A protein surface that sets exposed hydrophobic side chains beside a cluster of arginines asks two things of a binder: it must cover the nonpolar groups, and it must meet the charged ones without simply stripping them of water. Such is the site considered here, on a PilZ domain-containing protein from an unclassified member of Candidatus Omnitrophota. The binder is a nanobody. All structures and changes in binding come from a computer model's assessment of predicted interfaces, and none is measured.

The target sequence is: MGIRKSDSERRRSVRIFEELPFVIDHQGYEVQAKSVNISNNGVRCLIDRDIPLMTQLDIVFSLPVVVNFSSKEKIVKAKGVIVRKEEDAASDRFFVAIYFSDIKPKDQKVLNEFIAYRLKLN

The starting nanobody is: QVQLVESGGGVVQTGDSLMLSCTVSGHIFSLDAMGWFRQTPRKQREFVAAISISSGKTIYGNSVKGRFTVSRDNAKNMVYLRMNSLKPEDTAVYFCAVGSIEALFYAADDDDLYWGQGTQVTVSS

Predicted structure:
């Protein structure tokens, strides 16, 4: 079969590699996190807690956006699902990929605009 | 060679229940979860439900949460979708898929998933 995998790349959201602080709430515990990378539909980060795959989390970002030549923080809330987990043996932490499973349209628009703006600066 | 075969589709009335089955055969590597998707004409495939093969944890799409239940029988390599309180908007071709958890959520049409042929569910008013 001569099918190439380049078509699947058209369907994936573009990721920016930026450390963004955010908060994960899991069963009443708040975990402070920093992104390794983020896209329109997910975030990857290191966490110091072993949370099982397919666990649903509450996530809050404070995104620095530029409005009228000044930086303002906008809050984006999402529910996320842990879809990938790799132990980082060197630091006793876990690399996790979190998919945004539920995000309100207003918050999705803020995230999309943030990602698009940061891509232009690269 | 991996093969997925869905069964249990058909024509039912609003308010009815229906159970879909998916049988998985063949040699599968990197298999973490099984999922159900559905598609109507002119729309992209919609995530319906997923279940982890190892843990049994489940996730549901918002439009079906509370009405549909995904379950598995690992000994038989089967996954099920019980659909209760069916509505006309549930009318679709339902697809079974298997692969990594990441692939199920990020790319419904991803080459990293194994897909079944689909089974038609039609809900009359």
């Amino acid at each position: 079969m001569g099918i190439r995998k380049s078509d699947s790349e058209r369907r994936r959201s573009v990721r920016i590699f930026e450390e963004l602080p955010f908060v994960i709430d899991h069963q009443g515990y708040e975990v402070q996190a920093k992104s390794v990378n983020i896209s329109n539909n997910g975030v990857r980060c290191l966490i110091d807690r072993d949370i099982p795959l397919m666990t649903q989390l509450d996530i809050v970002f404070s995104l620095p956006v530029v409005v009228n030549f000044s930086s303002k923080e906008k809050i984006v809330k999402a529910k996320g699902v842990i879809v990938r987990k790799e132990e980082d043996a060197a630091s006793d932490r876990f690399f996790v990929a979190i998919y945004f499973s539920d995000i309100k349209p207003k918050d999705q628009k803020v995230l999309n605009e943030f990602i698009a703006y940061r891509l232009k600066l690269n | 060679q991996v093969q997925l075969v869905e069964s249990g589709g058909g024509v039912v009335q609003t308010g009815d229940s229906l159970m879909l089955s998916c049988t998985v055969s063949g040699h599968i590597f990197s298999l973490d979860a099984m999922g159900w998707f559905r598609q109507t004409p002119r729309k992209q495939r919609e995530f319906v439900a997923a279940i982890s093969i190892s843990s049994g944890k489940t996730i549901y799409g918002n439009s079906v949460k509370g009405r549909f239940t995904v379950s598995r029988d690992n000994a038989k390599n089967m996954v099920y979708l019980r659909m209760n309180s069916l509505k006309p908007e549930d009318t679709a071709v339902y697809f079974c898929a298997v692969g990594s958890i990441e692939a199920l959520f990020y790319a419904a049409d991803d080459d990293d998933l194994y897909w079944g042929q689909g089974t038609q569910v039609t809900v009359s008013s």

Residues are numbered sequentially along each chain, without an antibody numbering scheme. At the outset, the binder's CDR2 and CDR3 loops cover a nonpolar patch formed by target P52, L53, M54, V81, V83 and Y99, while CDR3 also reaches target R12, R15 and R84. Each round makes one or more replacements in the working design, the best binder so far, and is judged against it.

The first round, F105I+D112A, is predicted to be damaging. In CDR3, F105 rests on target V81, V83 and Y99, and D112 forms a salt bridge with target R12. Isoleucine offers less flat surface than a ring, and alanine cannot pair with arginine. The variant has no reliable pose, and either replacement could be responsible.

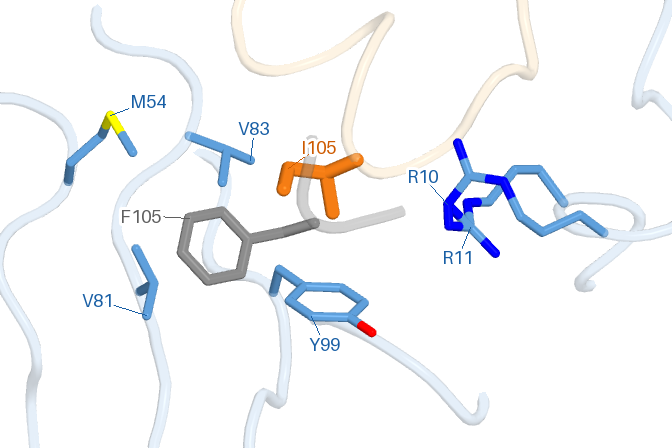
F105I near target M54, V81, V83 and Y99, with the old side chain in gray, the new one in orange and target residues in blue. Each close-up shows one of several predicted models, with close polar atoms joined by dashes; only those that persist from model to model count as bonds in the text.

A50F is expected to hurt. A50, in CDR2, only grazes target M54, and the model cannot place the phenylalanine variant with confidence. A plausible inference is that the space beside the methionine is too small for a ring.

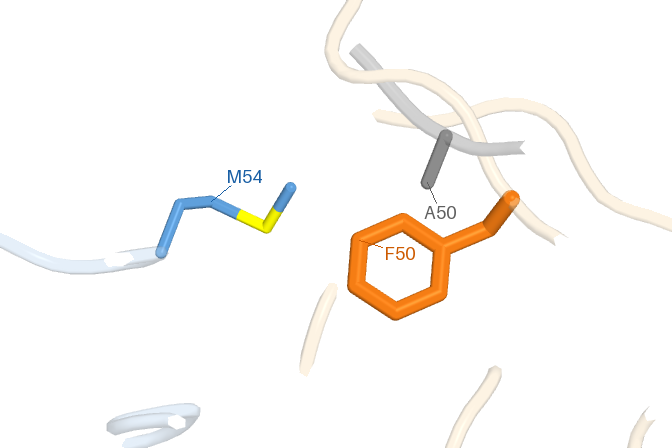
A50F beside target M54.

For F105Y+D111N, the predicted effect is strongly negative. D111 in CDR3 has no persistent partner, whereas tyrosine would bring a hydroxyl to the contact that F105 makes with target V81, V83 and Y99. Burying that polar group may be costly, but no dependable pose emerges, and the lost negative charge could also matter.

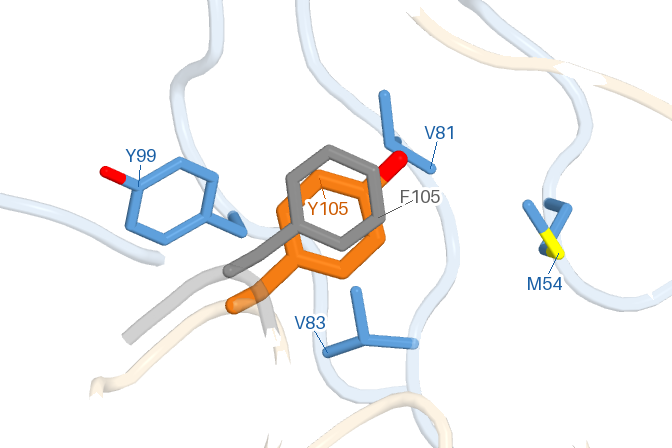
F105Y with target M54, V81, V83 and Y99.

I101W scores far below the working design. The CDR3 isoleucine lies against target L53, M54 and V83, in the middle of the nonpolar patch. Tryptophan leaves the binding mode uncertain, perhaps because its fused rings are too bulky for this spot.

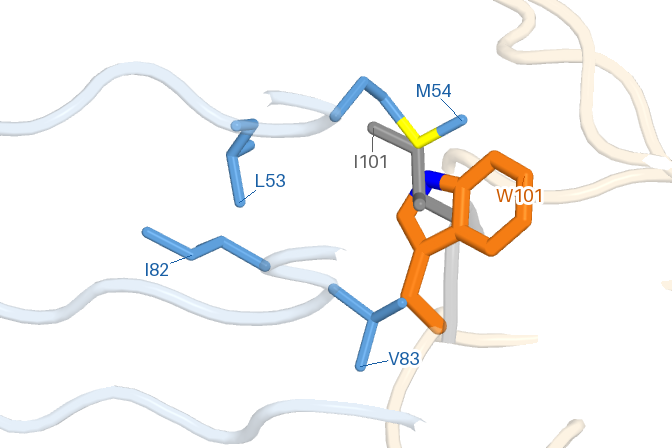
I101W with target L53, M54, I82 and V83.

K57S is predicted to be tolerated. In CDR2, K57 lies along target P52 and M54, while the shorter serine scarcely reaches M54. Elsewhere, binder D109 gains a salt bridge with target R11, which may offset the lost packing. With no net advantage, the lysine stays.

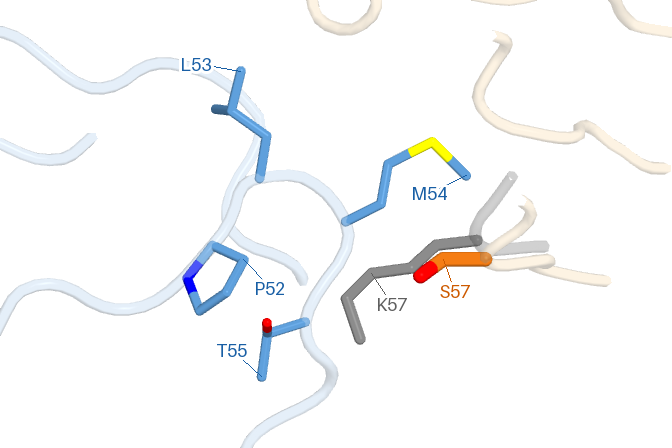
K57S beside target residues P52 through T55.

K57L+F105L brings a predicted loss. Leucine takes the place of both the lysine on target P52 and M54 and the ring on target V81, V83 and Y99, and the resulting complex is poorly defined. Every variant that alters F105 has fared worse, suggesting that the ring matters, although each carries another replacement too.

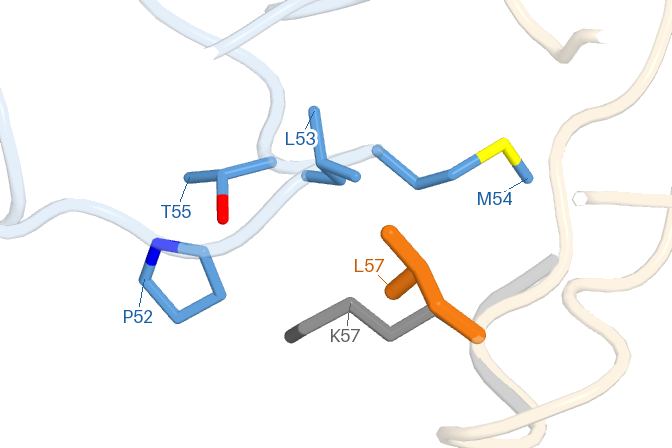
K57L near target P52, L53, M54 and T55, with the variant laid onto the earlier design's pose.

I101G is predicted to be severely damaging. Glycine removes the entire side chain that meets target L53, M54 and V83, and no convincing pose remains. It also gives the backbone more freedom, so a looser CDR3 may compound the loss of nonpolar contact.

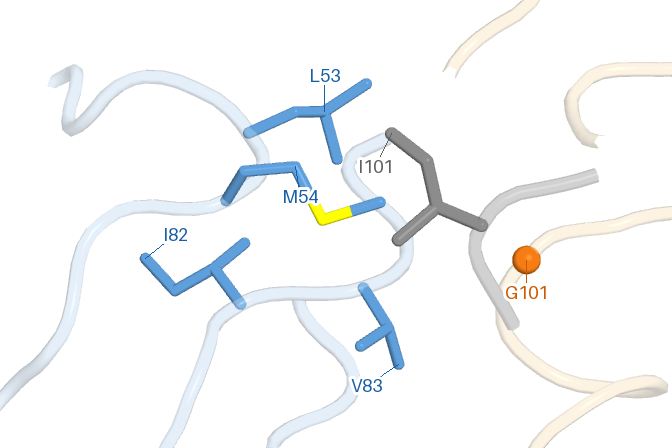
I101G with target L53, M54 and V83.

With I101F+E102F, the model predicts a large loss and finds no settled arrangement. Next to I101 and its nonpolar contacts, binder E102 packs against target V83 and R84, forms a salt bridge with R84, and shares a backbone hydrogen bond with V83. Phenylalanine could in principle keep that backbone bond, but it cannot supply the charge.

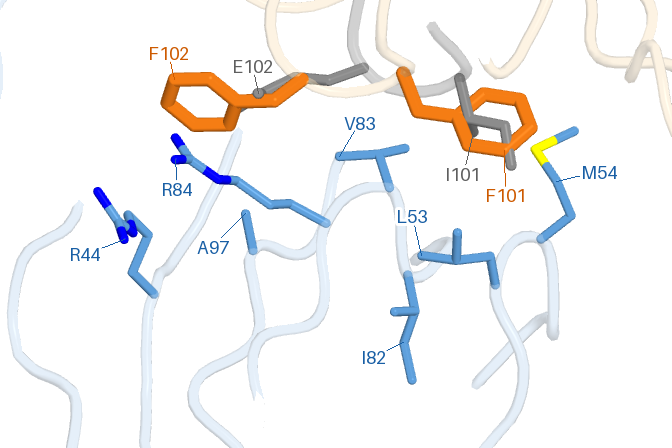
I101F+E102F with target R44, L53, M54, V83 and R84.

D109E is predicted to be neutral and is not retained. D109, in CDR3, has no lasting contact, and the longer glutamate brings its negative charge close to that of target E9. Binder E102 also stops packing against target R84. Neither change has an evident effect on the outcome.

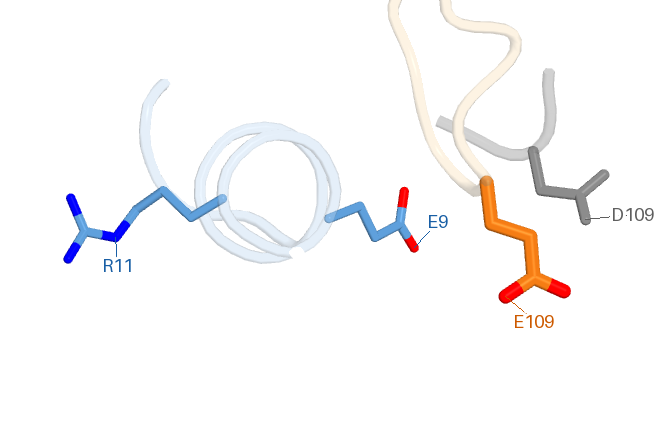
D109E near target E9 and R11.

E102R is expected to hurt. It puts a positive charge where glutamate pairs with target R84, and the pose becomes unreliable. Repulsion is a reasonable explanation, and together with the phenylalanine variant, this result suggests a preference for an acid here.

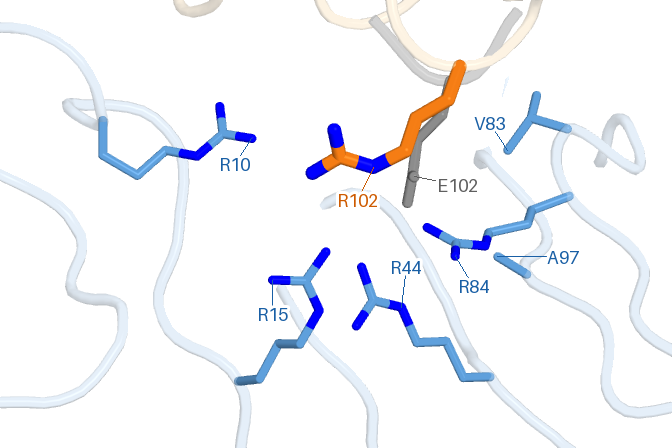
E102R with target R15, R44, V83 and R84.

I101F+Y106L scores level with the working design, which is kept. F101 touches target L53, M54 and V83 as isoleucine does. In CDR3, L106 preserves the tyrosine's packing on target N41, V83 and Y99 but lacks its hydrogen bond to R15. The pose shifts, and binder E102 no longer packs on target V83. A phenyl ring can thus fit at 101, at least alongside L106, which points toward E102F as the likelier cause of the loss with I101F+E102F.

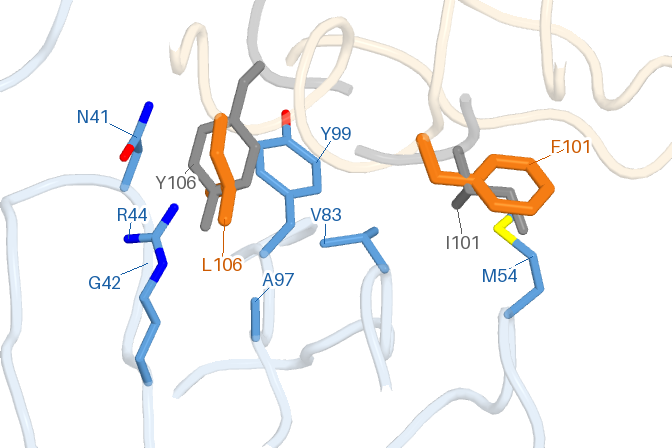
I101F+Y106L with target N41, M54, V83 and Y99.

S55N+I101A is predicted to be advantageous. S55 in CDR2 has no stable contact, but asparagine reaches far enough to hydrogen bond with the backbone of target L53. Alanine keeps the contacts with target M54 and V83 while giving up L53, which binder D32 now touches, and binder K57 gains target T55. A methyl group may let the loops settle closer without the flexibility of glycine, though the credit cannot be divided between the replacements. Both enter the working design.

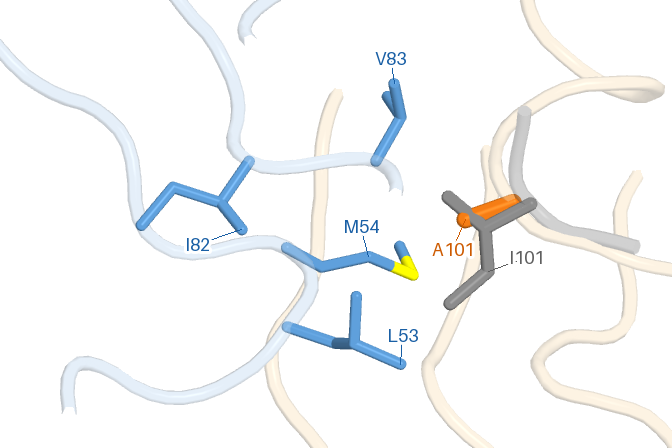
I101A with target L53, M54, I82 and V83.

Y106E gives a predicted gain and is carried forward. In the working design, the tyrosine now packs on target N41 and Y99, without its earlier hydrogen bond. Glutamate keeps the Y99 contact and forms a salt bridge with target R15 as the pose shifts. Since leucine was also accepted here, alongside I101F, the ring appears dispensable, and an acid seems better matched to the nearby arginines.

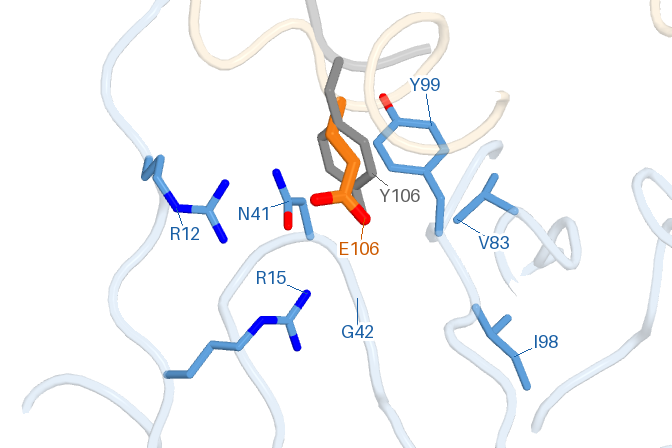
Y106E with target R12, R15, N41 and Y99.

The predicted effect of K57S+E102L is negative, so neither is adopted. By now, binder E102 forms salt bridges with target R44 and R84 as well as its backbone bond to V83; leucine retains only packing on V83. Serine trades the lysine's contacts with target P52, M54 and T55 for a faint touch on M54. The binder moves, and its D32, N55 and A101 all lose contact with target L53. Because K57S alone was neutral in an earlier background, suspicion falls mainly on E102L.

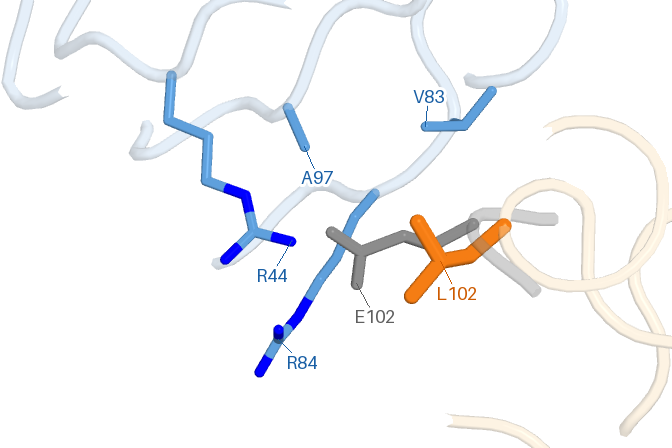
E102L with target R44, V83, R84 and A97.

D110W is expected to help, and it joins the working design. This CDR3 aspartate lies against target R4, whereas tryptophan packs on target K5, where its broad ring can cover the hydrocarbon part of a lysine. Binder D109 gains a salt bridge with target R12, and binder E106 exchanges its packing on target Y99 for a hydrogen bond to N41. The benefit may come partly from this rearrangement.

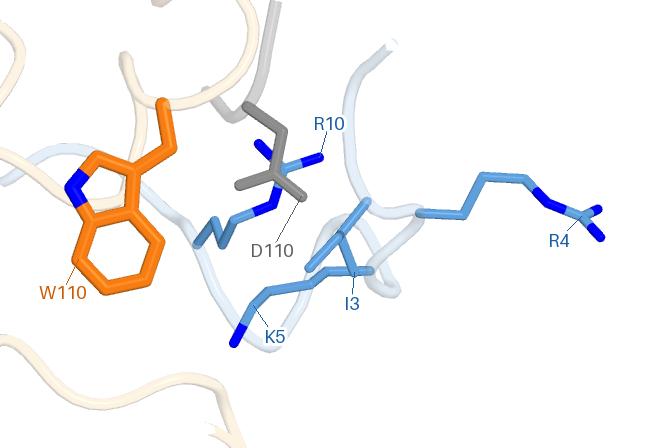
D110W with target I3, R4, K5 and R10.

D32E+A107R is predicted to make no appreciable difference and is left out. In CDR1, glutamate touches target L53 just as aspartate does. In CDR3, A107 only brushes target R10, and arginine finds no consistent partner, which may explain why its positive charge is tolerated.

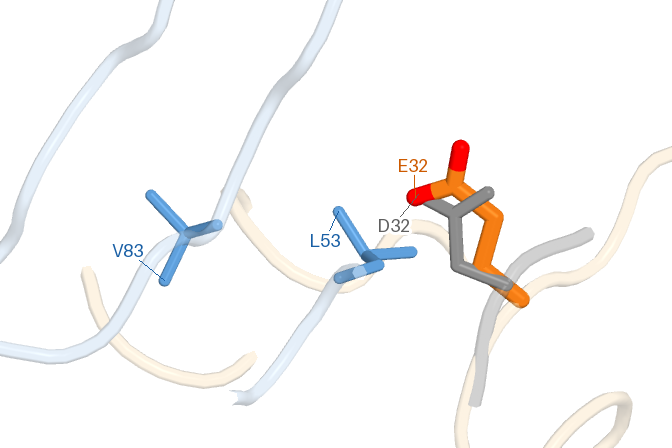
D32E near target L53 and V83.

The best design overall therefore carries S55N+I101A+Y106E+D110W. It scores far above the starting nanobody, and its interface is predicted with confidence.

Its sequence is: QVQLVESGGGVVQTGDSLMLSCTVSGHIFSLDAMGWFRQTPRKQREFVAAISISNGKTIYGNSVKGRFTVSRDNAKNMVYLRMNSLKPEDTAVYFCAVGSAEALFEAADWDDLYWGQGTQVTVSS

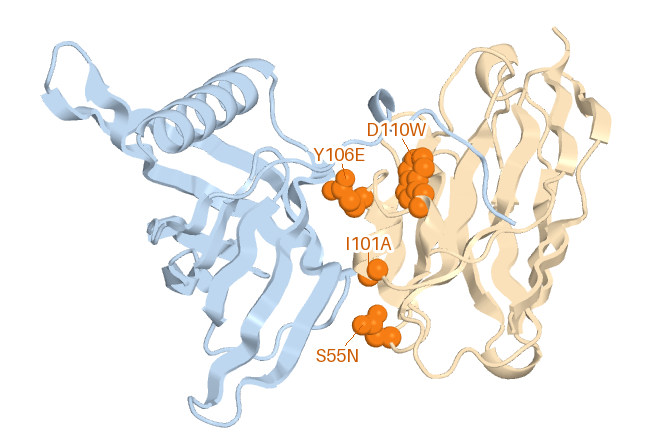
The final complex, with the target in pale blue, the binder in pale orange and side chains that differ from the start as orange spheres.

The predictions favor, first, a close fit over the target's nonpolar patch. Binder A101 meets target L53, M54 and V83, and F105 covers V83 and Y99. Around them, binder A33, S52 and K57 touch target M54, I59 rests on V81, and N55 hydrogen bonds to the L53 backbone. Alanine at 101 together with asparagine at 55 is the preferred combination, and phenylalanine is best retained at 105. Glycine or tryptophan at 101 and phenylalanine at 50 are disfavored.

They also favor well-placed acids along the target's basic flank. Binder E102 keeps its backbone bond to target V83 and, in the final model, pairs with R44 while packing on R84; every variant with a nonpolar or positive residue there scores lower. Binder D109 and D111 pair with target R12 and R10, respectively. Glutamate is preferred at 106, although it ends up bonded to target N41 instead of R15, so its exact partner is less certain.

Finally, the target's N-terminal segment offers room for packing. Binder W110 lies on target K5, with framework R45 and F95 against target I3 and W115 against M1. Added bulk is thus predicted to help at 110, on this edge of the site, while the center favors a compact side chain at 101 beside a preserved glutamate at 102.